# Shaping a minibinder against a Sneathiella protein

The target is a twin-arginine translocation signal domain-containing protein from Sneathiella.

Target sequence: MDKRTFLKTIAALPAVAIPTAAVAGDNDRLIAAMVAEHARLSDWAGSPDCQTDDDLTAAMEAANNATATLHEIPADSLAGVREKVRWLRRPENFNNGCLGGCDVLTSIFEDVERLG

Starting binder sequence: MAKKRIKEQKKSIPSMSRKELREILREFRKEFRTPDGEWNFTYDEWELLLDLLEAILEHMEKQ

Here is the predicted structure of the unmutated complex.
């Protein structure tokens, strides 16, 4: 699959971008959407449909971008915290967890402390 | 060592208050940091920590 075909495939998937609307009072919905998009792209990247190293790289970059700021979004309830835990349970995030997932785990601790 | 502690801690969760549960999480945060500020978990410990976190969250939601 060349890059042009890959980009068409990605563009045809359900909304791949993080919602750009201001997150006012519904951070849990935003967190869930970011986690779901990361999961969708990561699962696609590991599937038989992902046939080249270039496609794999692009999908993983898009997946990482989907949750790049996850740690900066405070959860509004324990439901949002559980979505962050769902992200952490993914094996690919254990290694990123030492770099990016440490931030997400830290944000979970901060959320629980604040929501208390 | 951490695996045993995490498993034993899960057994006590049903009897704990929110404050006590937060104190447990704070202690885990202190114990598993690396000198570089990264988390110092094996993958098995990581999964057990996440199991503990989910158990705590479920219990807090019931209260």
């Amino acid at each position: 699959m060349d890059k042009r075909t890959f980009l068409k495939t990605i563009a045809a998937l359900p909304a791949v971008a993080i919602p750009t609307a201001a997150v006012a009072g519904d951070n849990d919905r935003l967190i869930a959407a970011m986690v779901a998009e990361h999961a969708r792209l990561s699962d696609w990247a590991g599937s038989p449909d992902c046939q080249t190293d270039d496609d794999l790289t692009a999908a993983m970059e898009a997946a990482n971008n989907a949750t790049a700021t996850l740690h900066e979004i405070p959860a509004d309830s324990l439901a949002g915290v559980r979505e962050k835990v769902r992200w952490l349970r993914r094996p690919e995030n254990f290694n990123n967890g030492c770099l990016g997932g440490c931030d997400v785990l830290t944000s979970i601790f901060e959320d629980v402390e604040r929501l208390g | 060592m951490a695996k045993k502690r995490i498993k034993e801690q899960k057994k006590s969760i049903p009897s704990m208050s929110r404050k006590e549960l937060r104190e447990i999480l704070r202690e885990f945060r202190k114990e598993f940091r690396t000198p570089d500020g990264e988390w110092n978990f094996t993958y098995d410990e990581w999964e057990l920590l996440l199991d503990l976190l989910e158990a705590i969250l479920e219990h807090m939601e019931k209260q």

All structures and binding effects described here are computed, and none has been measured.

## Helix 3 and its neighbors

The first design is T42F + L57D. Binder Thr42, in a loop, only grazes target Phe94, while Leu57 in helix 3 rests against target Val81 and Arg82. The predicted outcome is a large loss of binding. No reliable complex emerges. Putting a charge against Val81 is a plausible cause, although the bulk added at position 42 may also contribute. The starting sequence remains the working design.

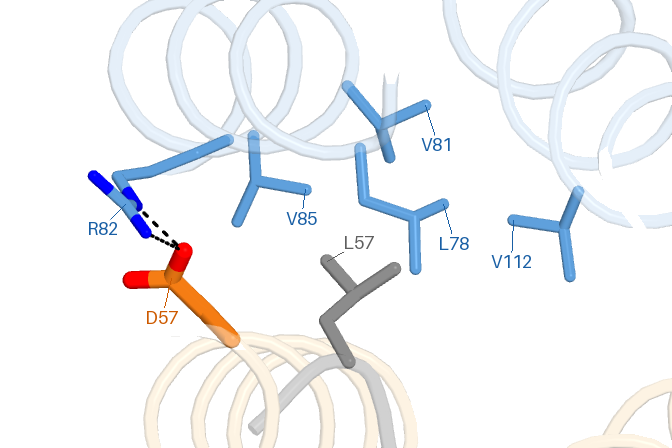
L57D near target Val81 and Arg82, with the old side chain gray, the new one orange and target residues blue, as in all close-ups. These views use one predicted model apiece and draw its polar contacts as dashes; the text follows the consensus of the predictions, so the two can differ.

Next comes R18K + R29E + D51S + M60E. In helix 2, Arg18 hydrogen-bonds to the backbone of target Gly116, and Arg29 lies against target Phe109. In helix 3, Asp51 forms a salt bridge with target Arg89, and Met60 touches target Val112. Predicted binding is essentially unchanged, and the set is dropped. Lys18 loses steady contact, Glu29 still meets Phe109, Ser51 hydrogen-bonds to Arg89, and Glu60 shifts to target Leu78. Binder Arg22 loses its salt bridge to target Glu113 while binder Glu47 gains one to Arg89, so losses and gains may cancel.

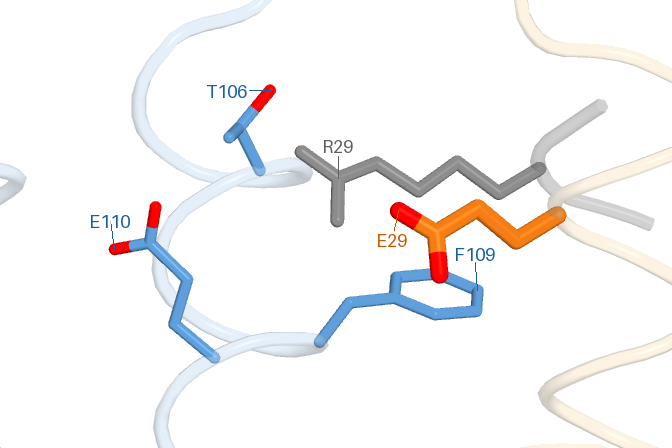
R29E beside target Thr106, Phe109 and Glu110.

R22K + Y43R replaces that Arg22, which also touches target Gly116, and Tyr43, which leans on target Phe94 from helix 3. The swap is expected to leave an equally good binder and is not retained. Lys22 hydrogen-bonds to the Glu113 backbone, and Arg43 lies against target Pro91 and Phe94. Arginine's long side chain can apparently cover this surface in place of a ring.

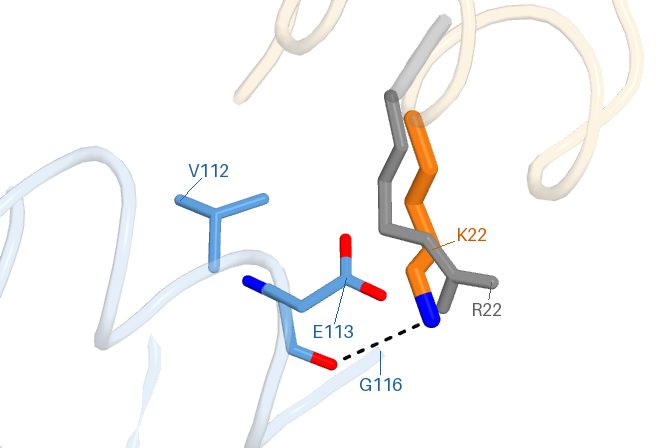
R22K beside target Glu113 and Gly116.

## Facing target Arg82 and Arg89

In E47N + E61D, binder Glu47 begins at the fringe of target Arg89, while Glu61 touches target Leu78 and pairs with target Arg82. Should both substitutions be made, recognition is predicted to continue unaltered, so the working design stands. Asn47 stays marginal and Asp61 preserves the contacts of glutamate, suggesting that either acid can reach Arg82.

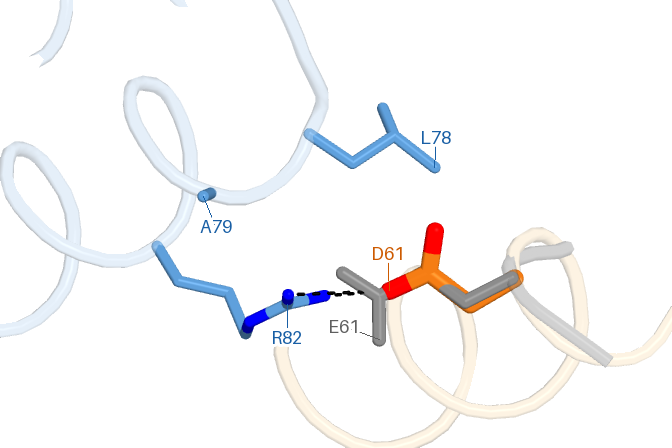
E61D beside target Leu78 and Arg82.

R22K + E58D again replaces the arginine paired with target Glu113 and shortens Glu58, which scarcely reaches target Arg82. The computed outcome is no real change, and neither substitution is kept. Lys22 bonds to the Glu113 backbone as before, Asp58 pairs with Arg82, and binder Glu47 pairs with target Arg89. Exposed salt bridges compete with water, which may explain why adding them earns so little.

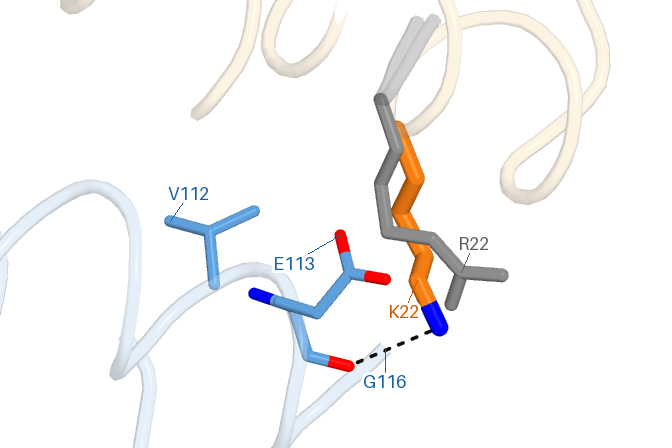
R22K with target Val112, Glu113 and Gly116.

E47V + L50A + D51K + L57G alters much of helix 3. Binder Glu47 grazes target Arg89, Asp51 pairs with it, Leu50 sits against target Leu88 and Arg89, and Leu57 covers target Val81 and Arg82. Predicted binding falls sharply, and the design is discarded. It yields no dependable pose. Removing the leucines, placing a positive charge near arginine and putting flexible glycine in a helix could each do harm, and their effects cannot be separated.

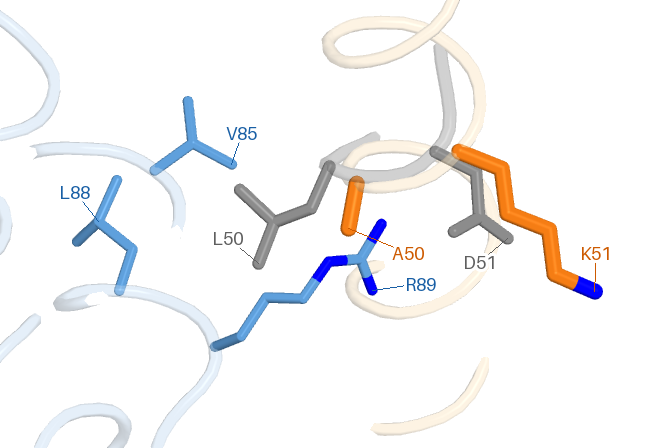
L50A + D51K, overlaid on the earlier design's pose, with target Val85, Leu88 and Arg89.

F41M + E54R changes loop residue Phe41, on the outskirts of target Phe94 and Leu105, and Glu54, which brushes target Val85 and Arg89. The resulting binder is modelled as about equally strong and is set aside. Met41 remains peripheral. Arg54 brings a like charge close to Arg89, and binder Leu50 loses its backbone hydrogen bond to that residue, while binder Trp46 gains contact with target Asn95. Water may screen the repulsion.

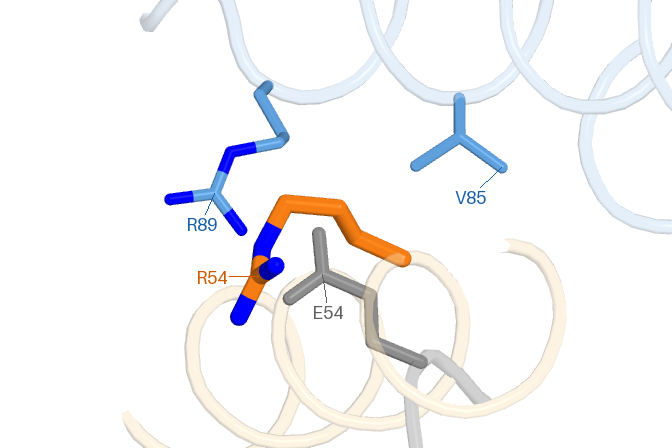
E54R near target Val85 and Arg89.

The next design is E38G + Y43R + L53I + E58D. Loop residue Glu38 skirts target Cys98, Leu99 and Cys102, and Tyr43 rests on target Phe94. Leu53 only just meets target Leu105 and Phe109, and Glu58 hardly reaches target Arg82. With these substitutions, recognition is predicted to improve, and this becomes the working design. Ile53 now nestles against target Ile108 and Phe109, Asp58 pairs with Arg82, and binder Glu47 pairs with target Arg89. Arg43 keeps the Phe94 contact, and Gly38 stays marginal. Because Y43R and E58D appeared in neutral designs, better packing by isoleucine or loop freedom from glycine seems likelier to matter, though neither is tested alone.

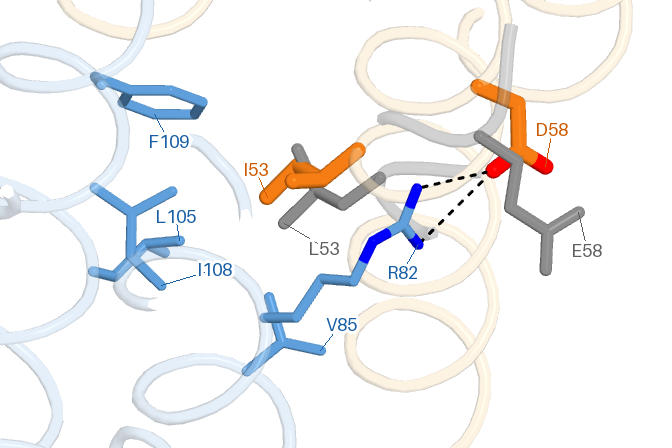
L53I + E58D with target Arg82, Ile108 and Phe109.

## Around the target's C terminus

R22K + M60F starts from a working design in which Arg22 touches target Glu113 and Met60 lies against target Leu78 and Val112. The predicted outcome is a gain in binding, and both substitutions are carried forward. Lys22 hydrogen-bonds to the backbones of target Glu113 and Gly116, while Phe60 spans Leu78, Val112 and Gly116. Binder Phe28 gains contact with target Phe109 as Ile53 loses it. R22K appeared earlier without benefit, which hints that the broad ring helps by covering this nonpolar patch, but the two may cooperate.

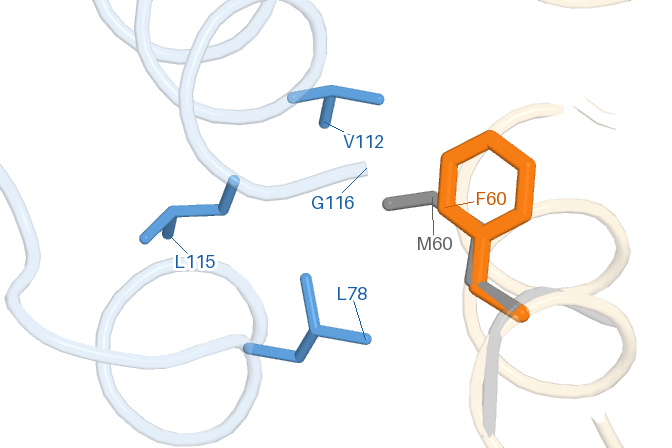
M60F among target Leu78, Val112, Leu115 and Gly116.

K22Y + L49I replaces the lysine bonded to those backbone groups and Leu49, which touches target Leu105 from helix 3. Computed binding is greatly reduced, so the working design is unchanged. Tyr22 keeps the hydrogen bond to Gly116 but not to Glu113. Ile49 shifts to target Phe109, which regains binder Ile53 and loses Phe28. Removing a positive charge near the target's acidic end may hurt, but these modest contact changes do not account for so large a drop.

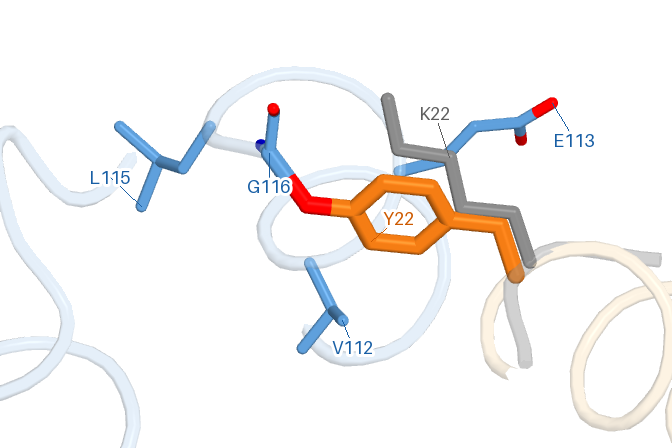
K22Y beside target Glu113 and Gly116.

## The nonpolar center

In W39L + L50D, loop residue Trp39 starts out covering target Cys102, Leu105, Thr106 and Phe109, with hydrogen bonds to Thr106 and the Cys102 backbone. Leu50 fits against target Val85, Leu88 and Arg89. The swap is predicted to leave a far weaker binder and is rejected. No trustworthy complex forms. Leucine offers neither the area nor the hydrogen-bond donor of tryptophan, and aspartate brings charge to a largely greasy site, so either could be responsible.

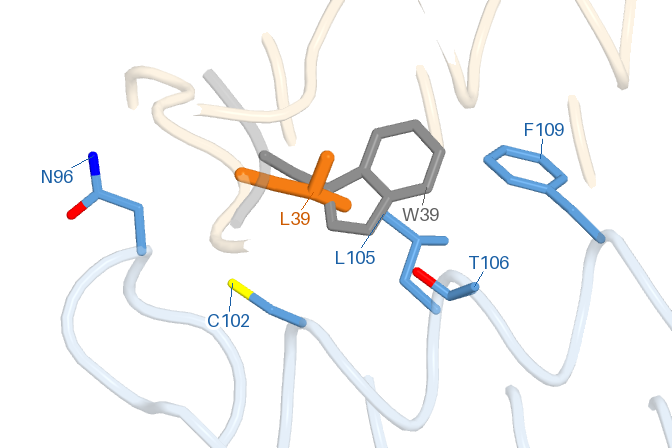
W39L with target Cys102, Leu105, Thr106 and Phe109.

L25A + L50Q changes the same Leu50 together with Leu25, which presses on target Phe109 and Val112 from helix 2. Recognition is expected to deteriorate severely, and the pair is not kept. Ala25 barely reaches Phe109, Gln50 keeps Leu88 and Arg89 but loses Val85, and binder Lys22 loses its hydrogen bonds to the target backbone. Thinner nonpolar packing on both helices probably loosens the interface.

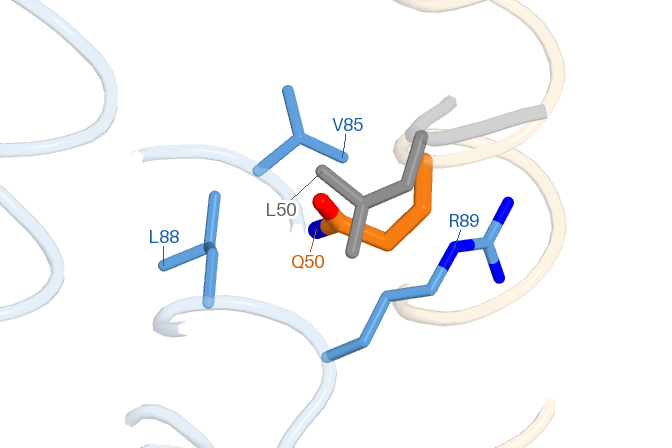
L50Q with target Val85, Leu88 and Arg89.

L25Q + G38F + R43Q + E47L revisits Leu25 at target Phe109 and Val112. It also replaces Gly38, just short of target Cys102, Arg43, on target Pro91 and Phe94, and Glu47, paired with target Arg89. The predicted outcome is a large loss, and the working design stays. The binder has no convincing placement. A polar residue at position 25 and a ring crowding the loop are both plausible causes, but neither is isolated.

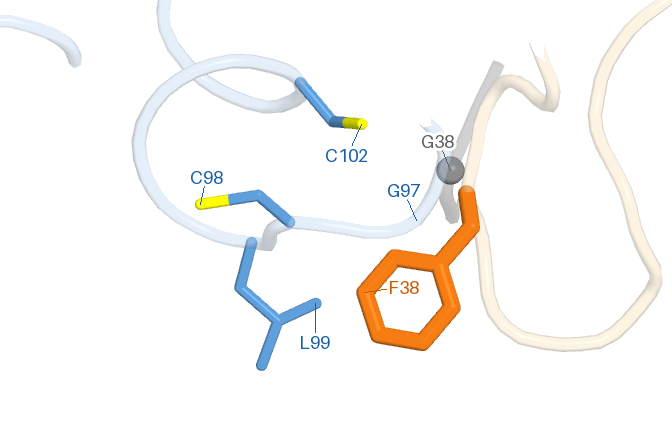
G38F, superimposed on the earlier design's pose, near target Cys98, Leu99 and Cys102.

## The binder's loop and the interface rim

In R33M + F41Y + R43D + D58E, loop residue Arg33 initially hydrogen-bonds to target Thr106, and Phe41 hovers near target Phe94, Asn96 and Leu105. Arg43 covers target Pro91 and Phe94, and Asp58 pairs with target Arg82. Predicted binding is reduced, and the set is dropped. Met33 and Tyr41 make only glancing contacts, and Glu58 loses the salt bridge. Asp43 keeps Phe94 and bonds to target Asn95 but gives up Pro91, while binder Trp46 loses its hydrogen bond to the backbone of target Leu88. Several small losses may add up.

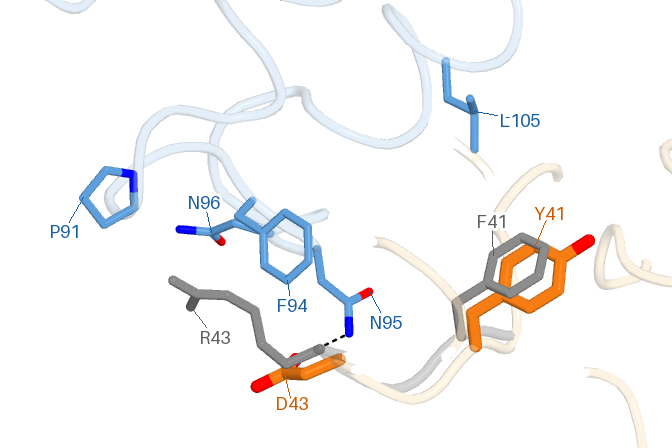
R43D + F41Y near target Pro91, Phe94 and Asn95.

M1S + R33I changes Met1, which has no lasting target contact, and the Arg33 bonded to target Thr106. The swap is predicted to leave a comparable binder and is not adopted. Ser1 stays clear of the target, while Ile33 settles on target Leu105 and Phe109. Binder Trp39 gains target Phe94 but loses Leu105 and its bond to the Cys102 backbone. New packing seems to offset the lost contacts, suggesting that the Arg33 hydrogen bond is replaceable.

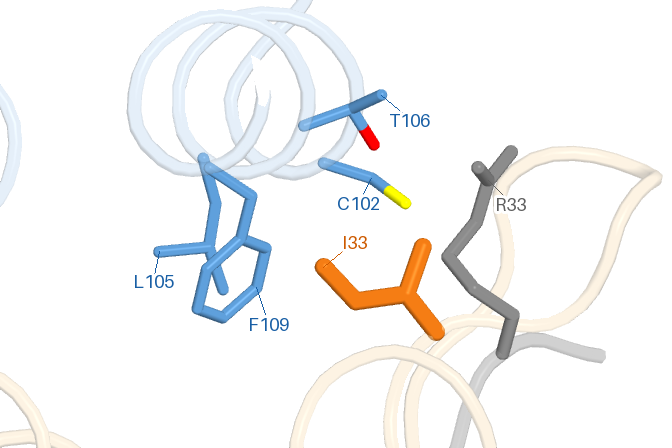
R33I beside target Leu105, Thr106 and Phe109.

F41I + E54D replaces Phe41, still at the edge of target Phe94, Asn96 and Leu105, and Glu54, which now touches target Val85 and pairs with target Arg89. Recognition is predicted to improve, making this the working design. Ile41 remains peripheral, but Asp54 bridges both target Arg82 and Arg89. Binder Leu57 gains target Leu78, although a few contacts fade, including the Trp39 bond to target Thr106. The shorter acid may fit better between the arginines. Since arginine was tolerated at position 54, this looks like a bonus rather than a requirement, and Ile41 may share the credit.

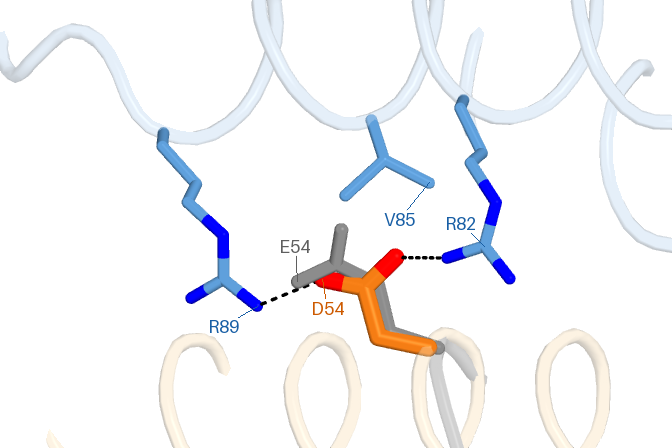
E54D with target Arg82, Val85 and Arg89.

## The interface as a whole

The best design overall carries R22K + E38G + F41I + Y43R + L53I + E54D + E58D + M60F. It is predicted to bind far better than the starting design, with a confidently modelled interface.

Final binder sequence: MAKKRIKEQKKSIPSMSRKELKEILREFRKEFRTPDGGWNITRDEWELLLDLIDAILDHFEKQ

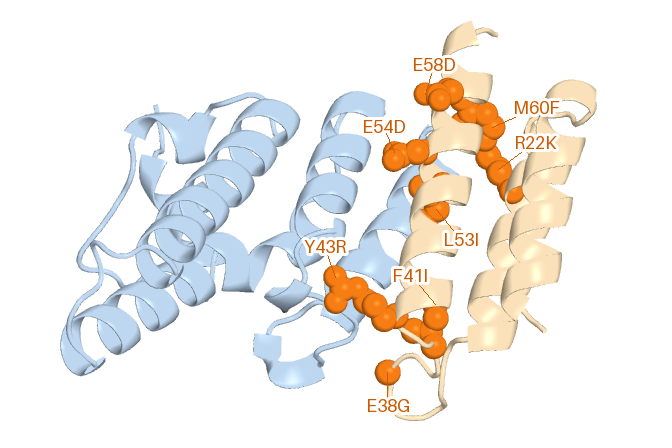
The whole final complex, with the target pale blue, the binder pale orange and side chains that differ from the start as orange spheres.

The predictions favor a nonpolar center built from binder Leu25, Trp39, Trp46, Leu50 and Leu57, covering target Val81, Val85, Leu88, Phe94, Leu105, Phe109 and Val112. The best design extends it with Ile53 against target Ile108 and Phe60 against target Leu78 and Val112. Every design that shrinks or adds polarity to binder position 25, 39, 50 or 57 has much poorer predicted binding, though always alongside other substitutions.

Around this center, the predictions favor acids on helix 3 facing target Arg82 and Arg89, including aspartate at binder positions 54 and 58. They also favor lysine or arginine at binder position 22 near target Glu113, and a large side chain such as arginine or tyrosine at position 43 over target Phe94. Tyrosine at binder position 22, phenylalanine at 38 and aspartate at 43 appear only in poorer designs and warrant caution. Individual salt bridges seem negotiable, so the main thing to avoid is sacrificing nonpolar packing to gain one.